Designing a nanobody against a Cellulomonas hydrogenase chaperone

The target is a HypC/HybG/HupF family hydrogenase formation chaperone from an unclassified Cellulomonas.

Target sequence: MCLGEVGRVVELRRGGWARVHTADRTVAVSLVTLDAPVEVGDWVVMHAGFALDRLSVAEAQDALALRAGLSPAATAAPRTPLEGSA

Starting nanobody, numbered sequentially along the chain: QVQLQESGGGLVQAGESLRLSCAASGGTSSIRKMGWFRQAPGKEREFVASINVAKGKTYAMDFVKGRFTISRDNSKNTLYLQMNSLKPEDTAVYYCAALVRYYSGSGILIPLYWGQGTQVTVSS

Modelled complex:
């Protein structure tokens, strides 16, 4: 089981590709697996380089909130000061 | 949890047909999409075809159009891939995948489940 990555479409490309902005980067994904057109600003879940489904804003918020609760940073012990801040 | 079991692979001659099956069990009412991927030795896993479970809408890649047909039995949670006019380049392990949506108390989980794969070998 893999949870995949959630992101927002920021650019549509020729050949059924899109650029999708995730929490910390922009990635190219194939849209060939989607059953309807997407627009810039739509939310998607991605696995293995494919956009597998679209999400409503509410679903994306719920999925992102759950992923933040699973993140080691969201559950980690108090952080140590970074090198440049000392 | 969804479990997927592929079957129907085997050794066939070029030009022959095979039908792959993928039986889904466990929380199957939450499956939104199912599909087939394949992976040949030394290559990356590639998408073959998918079906939207609720709408029945299908998609397939151009390299299999006219030869492969994806379908799903409405009553059995079983996905099929009918493969006709098989070619040696279709030789691969074929994987069933299911995209699921369900709630996990604090939000929505959207996991992708994979089967263990079934080998298809097409000899010339």
């Amino acid at each position: 089981m893999c949870l995949g990555e959630v992101g927002r479409v920021v650019e549509l490309r020729r050949g059924g590709w899109a650029r999708v902005h995730t929490a910390d980067r922009t990635v190219a994904v194939s849209l060939v697996t989607l059953d309807a057109p997407v627009e810039v600003g739509d939310w998607v879940v991605m696995h293995a380089g494919f956009a597998l489904d679209r999400l409503s804003v509410a679903e994306a918020q719920d999925a992102l909130a759950l992923r933040a609760g699973l993140s080691p940073a969201a559950t980690a012990a108090p952080r140590t000061p970074l090198e440049g801040s000392a | 949890q969804v479990q997927l079991q592929e079957s129907g692979g085997g050794l066939v001659q070029a030009g022959e047909s095979l039908r792959l099956s993928c039986a889904a069990s466990g929380g199957t009412s939450s499956i939104r999409k199912m599909g087939w991927f394949r992976q040949a030795p030394g290559k990356e896993r590639e998408f073959v075809a998918s079906i939207n479970v609720a709408k029945g809408k299908t998609y397939a890649m151009d390299f299999v159009k006219g030869r492969f047909t994806i379908s799903r039995d409405n009553s059995k949670n079983t996905l099929y891939l009918q493969m006709n006019s098989l070619k040696p380049e279709d030789t691969a392990v074929y994987y069933c995948a299911a995209l699921v949506r369900y709630y996990s108390g604090s939000g929505i989980l959207i996991p992708l489940y994979w089967g263990q794969g079934t080998q298809v070998t097409v000899s010339s």

All structures and outcomes here come from computational prediction, and real binding may differ.

1. In predicted binding, is the L112V mutant an improvement or a regression relative to the starting nanobody? A large improvement, and it becomes the parent sequence. Like the leucine it replaces, Val112 in CDR3 lies against the target's His47 and Leu52 and forms a backbone hydrogen bond with target Cys2. The differences appear nearby: binder Leu110's position, still an isoleucine here, gains a backbone hydrogen bond with target Gly4, and binder Leu99 reaches target Val45. Target Asp53 loses the binder's Arg32 but gains closer contact with its Lys33. The shorter side chain may let CDR3 settle more snugly along the target's N-terminus.

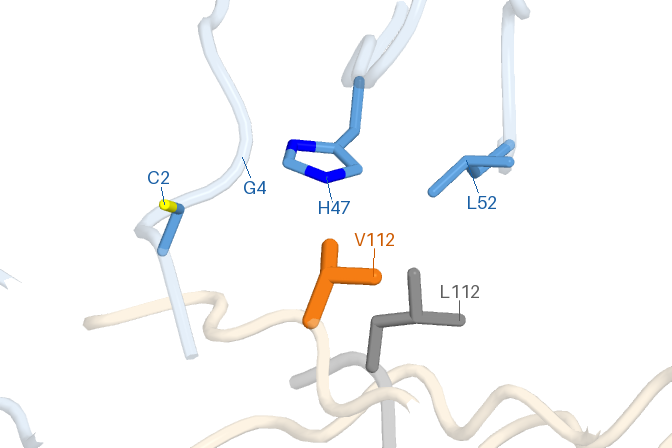
The L112V replacement, with the old side chain in gray, the new one in orange, and target Cys2, Gly4, His47 and Leu52 in blue. Here and below, any dashes link polar atoms that lie close in one sampled model; some don't hold up in repeat predictions, and the text doesn't count them.

2. What verdict describes the predicted effect of I108L on binding? Improvement, so this mutant is the new parent sequence. Ile108 in CDR3 rests on Glu59 and Asp62 of the target's helix. Leucine keeps both, extends to Ala63 and adds a backbone hydrogen bond with Asp62. Binder Tyr103 also bonds to that aspartate, and binder Arg32 recovers its salt bridge to target Asp53, although the binder's Leu99 and Arg101 lose their links to target Val45 and Arg54, respectively. Leucine branches farther from the backbone than isoleucine, which probably suits the helix surface better.

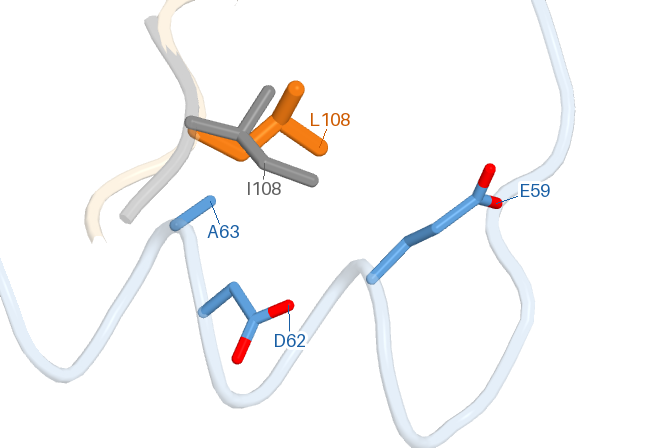
The I108L replacement beside target Glu59, Asp62 and Ala63.

3. Is it correct to say that the G107L mutant is predicted to outperform the parent sequence? No, the two are on par, and the parent stays. Gly107 in CDR3 only grazes the target's Asp62 and Leu66, whereas leucine lies against Ala65 and Leu66. The added nonpolar contact brings no evident benefit, perhaps because it sits at the rim of the interface.

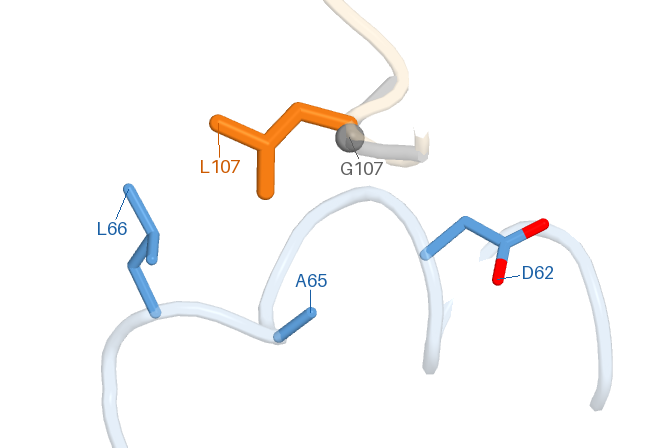
The G107L replacement with target Asp62, Ala65 and Leu66.

4. Does R32K/K33Y strengthen predicted binding? No, binding is expected to be far weaker, and the mutant is dropped. In the parent sequence, Arg32 and Lys33 of CDR1 both form salt bridges with the target's Asp53, and Lys33 also donates a hydrogen bond to the backbone of target Leu52. The mutant cannot be placed reliably on the target, so its contacts are unknown. Exchanging a flexible, charged lysine for a bulky ring is a plausible cause, but the two replacements cannot be judged separately.

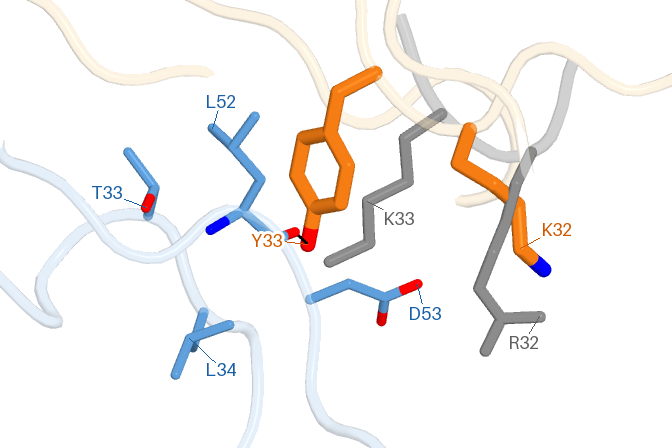
The R32K/K33Y replacements with target Thr33, Leu34, Leu52 and Asp53.

5. Is V112L/Y113S a predicted gain or a loss against the parent sequence? A large loss, so neither replacement is kept. Leu112 makes the same direct contacts as valine, but Ser113 gives up the tyrosine's hold on the target's Met1. Farther away, binder Phe37 leaves target Thr33 and Phe50, and binder Lys57 loses its salt bridge to target Asp35, while binder Phe47 and Asn52 pick up Phe50 and Asp35, respectively. Undoing the favorable valine and uncovering the methionine could both contribute.

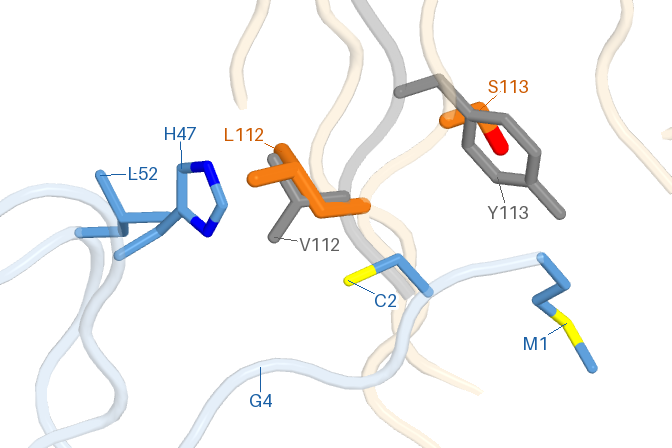
The V112L/Y113S replacements near target Met1, Cys2, Gly4, His47 and Leu52.

6. What is the expected binding consequence of N52Y/I110L? Improvement, and both replacements enter the parent sequence. Asn52 in CDR2 has no stable partner, while tyrosine leans on the target's Asp53 and hydrogen-bonds to it. Leu110 in CDR3 preserves the isoleucine's backbone bond to target Gly4 and its nonpolar contact with Val45 and Leu55. CDR1 also rearranges: Arg32 adds a salt bridge to target Glu59 and a bond to the Arg54 backbone, and Lys33 trades its Asp53 salt bridge for a bond to the backbone of target Thr33. Either replacement, or both, could account for the gain.

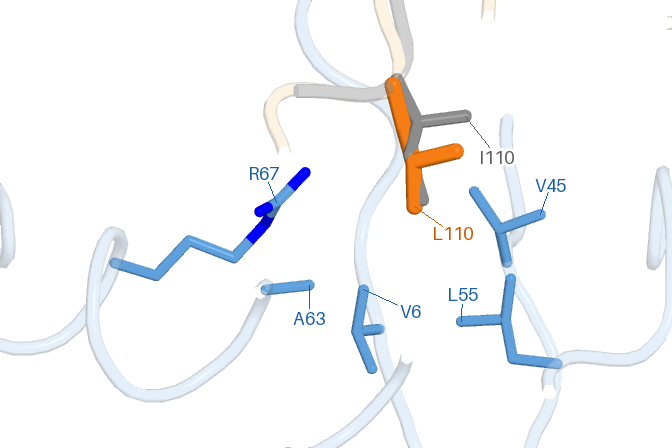
The I110L replacement among target Val6, Val45, Leu55, Ala63 and Arg67.

7. Would it be accurate to say that S30H beats the parent sequence in modelled binding? No, it performs about equally and is not adopted. Neither serine nor histidine at this CDR1 position makes lasting contact with the target, so the ring apparently has nothing to engage.

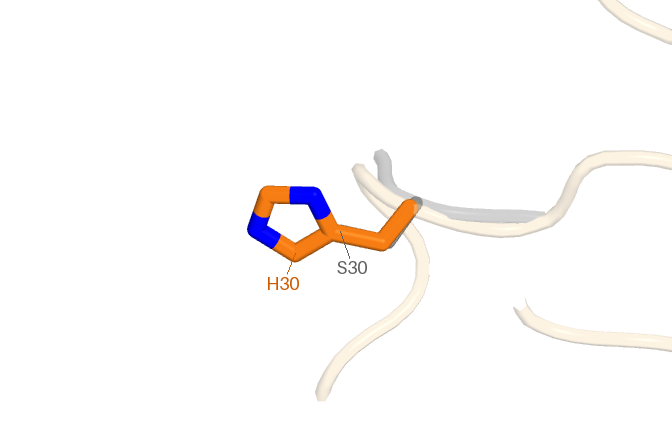
The S30H replacement, with no target residue close enough to be drawn.

8. Is S104T expected to strengthen binding? No, binding stays about the same, and serine remains. Ser104 in CDR3 has no steady partner, and threonine merely brushes the target's Leu66. Binder Arg32 loses its bond to the backbone of target Arg54, with no apparent net cost.

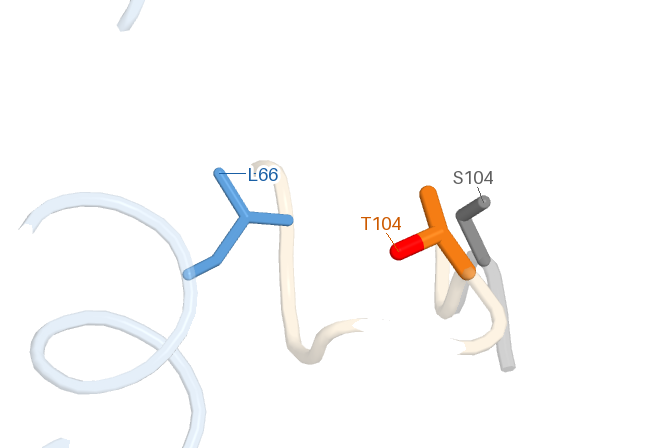
The S104T replacement near target Leu66.

9. Does the R101G mutant count as an improvement or a regression in predicted binding? Neither, and the parent sequence is unchanged. Arg101 in CDR3 forms a salt bridge with the target's Glu59, which glycine cannot replace. The bridge seems dispensable, possibly because binder Arg32 pairs with the same glutamate.

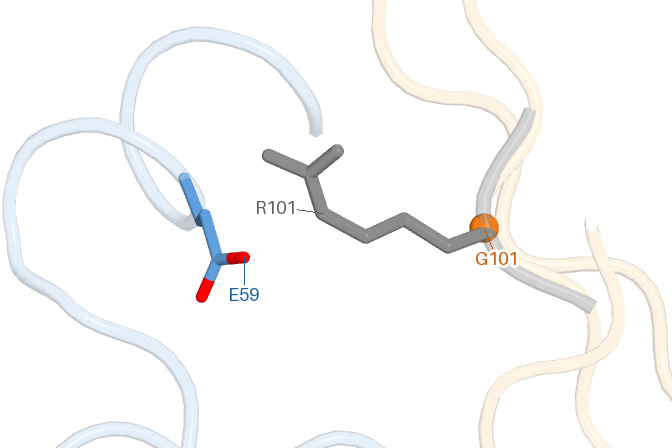
The R101G replacement beside target Glu59.

10. Which word sums up the predicted effect of S106D on binding? None, so the replacement is left out. Serine and aspartate at this CDR3 position both make only glancing contact with the target's Asp62. Like charges might be expected to repel, but these are probably too loosely associated for that to matter.

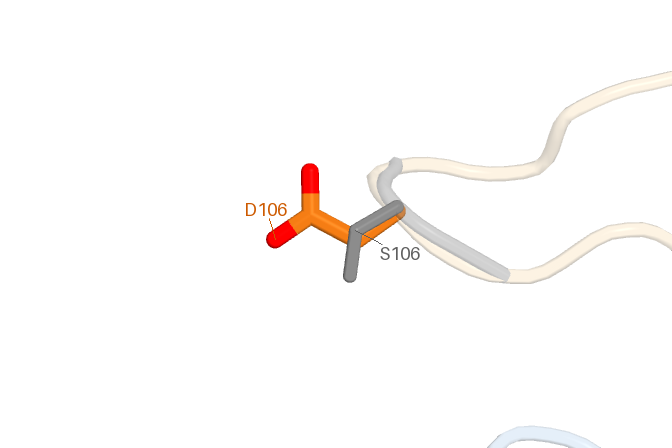
The S106D replacement, with no target residue near enough to appear.

11. Is it true that Y52Q outperforms the parent sequence in the prediction? No, it is on par, and tyrosine stays. Glutamine at this CDR2 position abandons the target's Asp53 and hydrogen-bonds to Asp35 instead. Binder Lys57 also settles against Asp35, and binder Leu99 against target Leu52. The aromatic ring is therefore not essential, perhaps because either aspartate can accept a hydrogen bond from here.

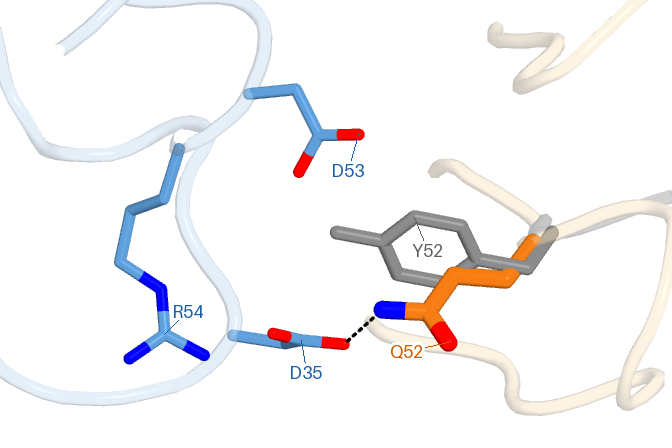
The Y52Q replacement with target Asp35, Asp53 and Arg54.

12. Does V112L, made alone, strengthen computed binding? No, it weakens it, and valine is retained. Leucine again keeps the contacts with target Cys2, His47 and Leu52. However, binder Leu99 moves from target Val45 to Leu52, and framework Trp114 loses its hydrogen bond to target His47. As in the first mutant, the smaller side chain appears to leave neighboring binder residues better placed.

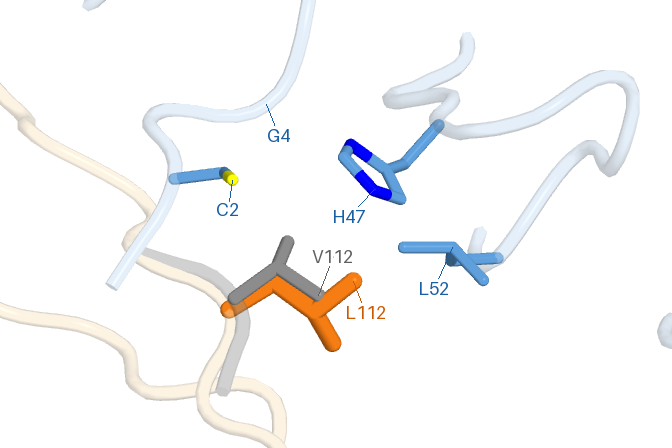
The V112L replacement with target Cys2, Gly4, His47 and Leu52.

13. Is K33I predicted to be a step forward or back from the parent sequence? A long step back, and it is discarded. Lys33 in CDR1 hydrogen-bonds to the backbone of the target's Thr33 and Leu52, whereas isoleucine hardly reaches them. The nanobody shifts on the target: its Arg32 loses Arg54 and Glu59, and its Phe37 loses Thr33. The lysine's amino group likely anchors the pose through backbone carbonyls, something a hydrocarbon side chain cannot do. This also fits the result for R32K/K33Y.

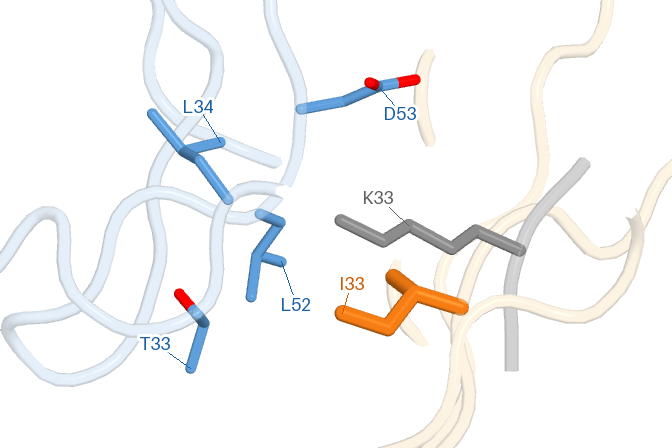
The K33I replacement with target Thr33, Leu34, Leu52 and Asp53.

14. What verdict captures the modelled binding consequence of V112Y? Decline, so the parent sequence stands. Tyrosine keeps valine's contacts with target Cys2, His47 and Leu52, but binder Leu99 slides from target Val45 to Leu52 and Asp53, and binder Arg32 lets go of the Arg54 backbone. Both larger residues tried here fare worse than valine, which suggests that space is limited.

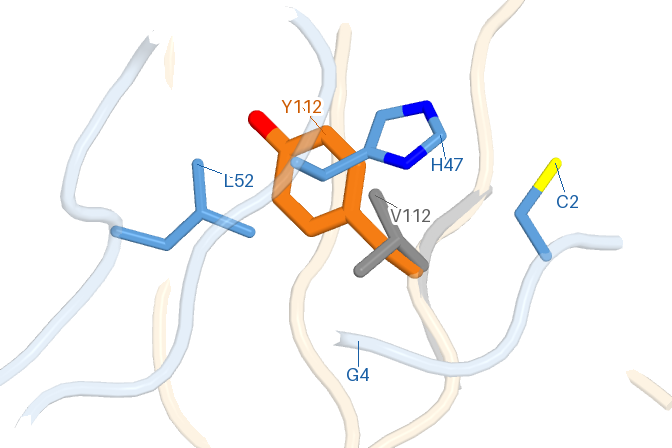
The V112Y replacement with target Cys2, Gly4, His47 and Leu52.

15. Can the S104T/P111A mutant be said to outperform the parent sequence in predicted binding? No, they are level, and neither replacement is carried forward. Thr104 again just skims target Leu66. Pro111 in CDR3 touches the target's Met1 and Leu3, while alanine keeps only Met1. Binder Leu109 also leaves Leu3, and the backbones of binder Leu108 and Leu109 lose their bonds to target Arg67. The contacts do not explain why these losses are tolerated.

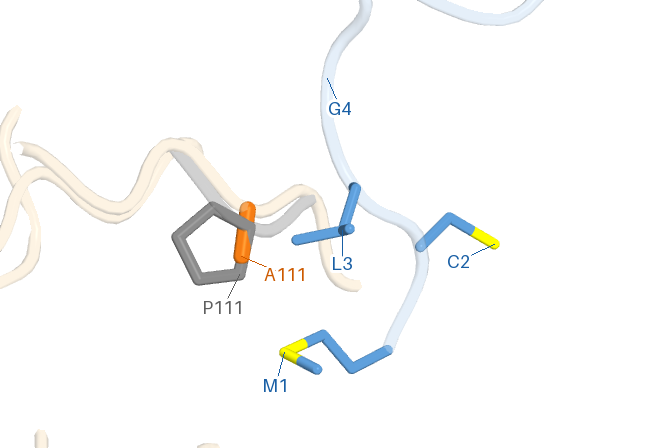
The P111A replacement, with the old binder laid onto the new pose, near target Met1, Cys2, Leu3 and Gly4.

16. Does L110A make predicted binding stronger? No, it makes it weaker, and leucine is kept. Alanine in this CDR3 position preserves the backbone bond to target Gly4 and the contact with Val45, but falls short of Leu55. Binder Arg32 also loses target Arg54 and Glu59, and binder Tyr52 no longer lies against target Asp53. A methyl group probably underfills a hydrophobic site that leucine or isoleucine can occupy.

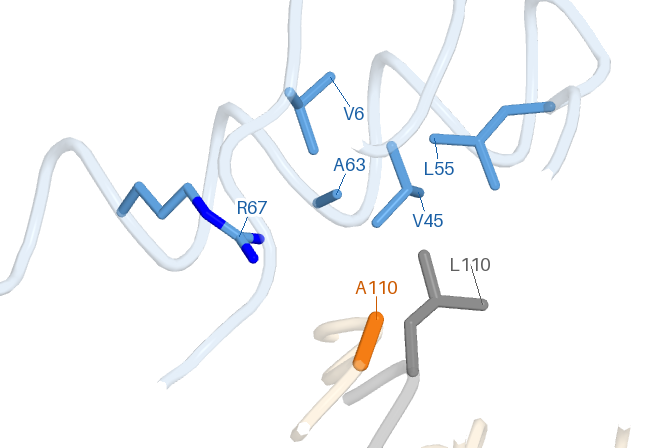
The L110A replacement among target Val6, Val45, Leu55, Ala63 and Arg67.

The best design is the sixth mutant, which carries N52Y/I108L/I110L/L112V. It has a confidently modelled interface and is predicted to bind far better than the starting nanobody.

Final sequence: QVQLQESGGGLVQAGESLRLSCAASGGTSSIRKMGWFRQAPGKEREFVASIYVAKGKTYAMDFVKGRFTISRDNSKNTLYLQMNSLKPEDTAVYYCAALVRYYSGSGLLLPVYWGQGTQVTVSS

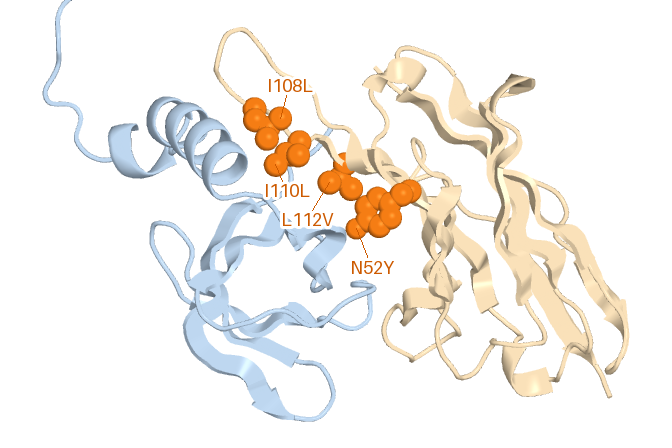
The whole final complex, with the target in pale blue, the binder in pale orange and the side chains that differ from the start as orange spheres.

Against this target, the predictions favor a nonpolar CDR3 stretch whose backbone pairs with the target's Cys2 and Gly4. Within that stretch, they prefer leucine at binder position 108 against the helix, a full-sized aliphatic residue at 110 reaching target Val45 and Leu55, and compact valine at 112 beside target His47 and Leu52. In CDR1 they favor Lys33 for bonding to the target backbone, with Arg32 next to it facing target Asp53 and Glu59. Binder position 52 accepts tyrosine or glutamine, both hydrogen-bond donors. Binder Tyr113 covers target Met1, and framework Phe37 and Phe47 cover target Thr33 and Phe50, though none is tested alone.

The replacements tried at binder positions 30, 101, 104, 106, 107 and 111 make little predicted difference. The changes to avoid are enlarging residue 112, trimming residue 110 to alanine, and exchanging Lys33 for a hydrophobic side chain.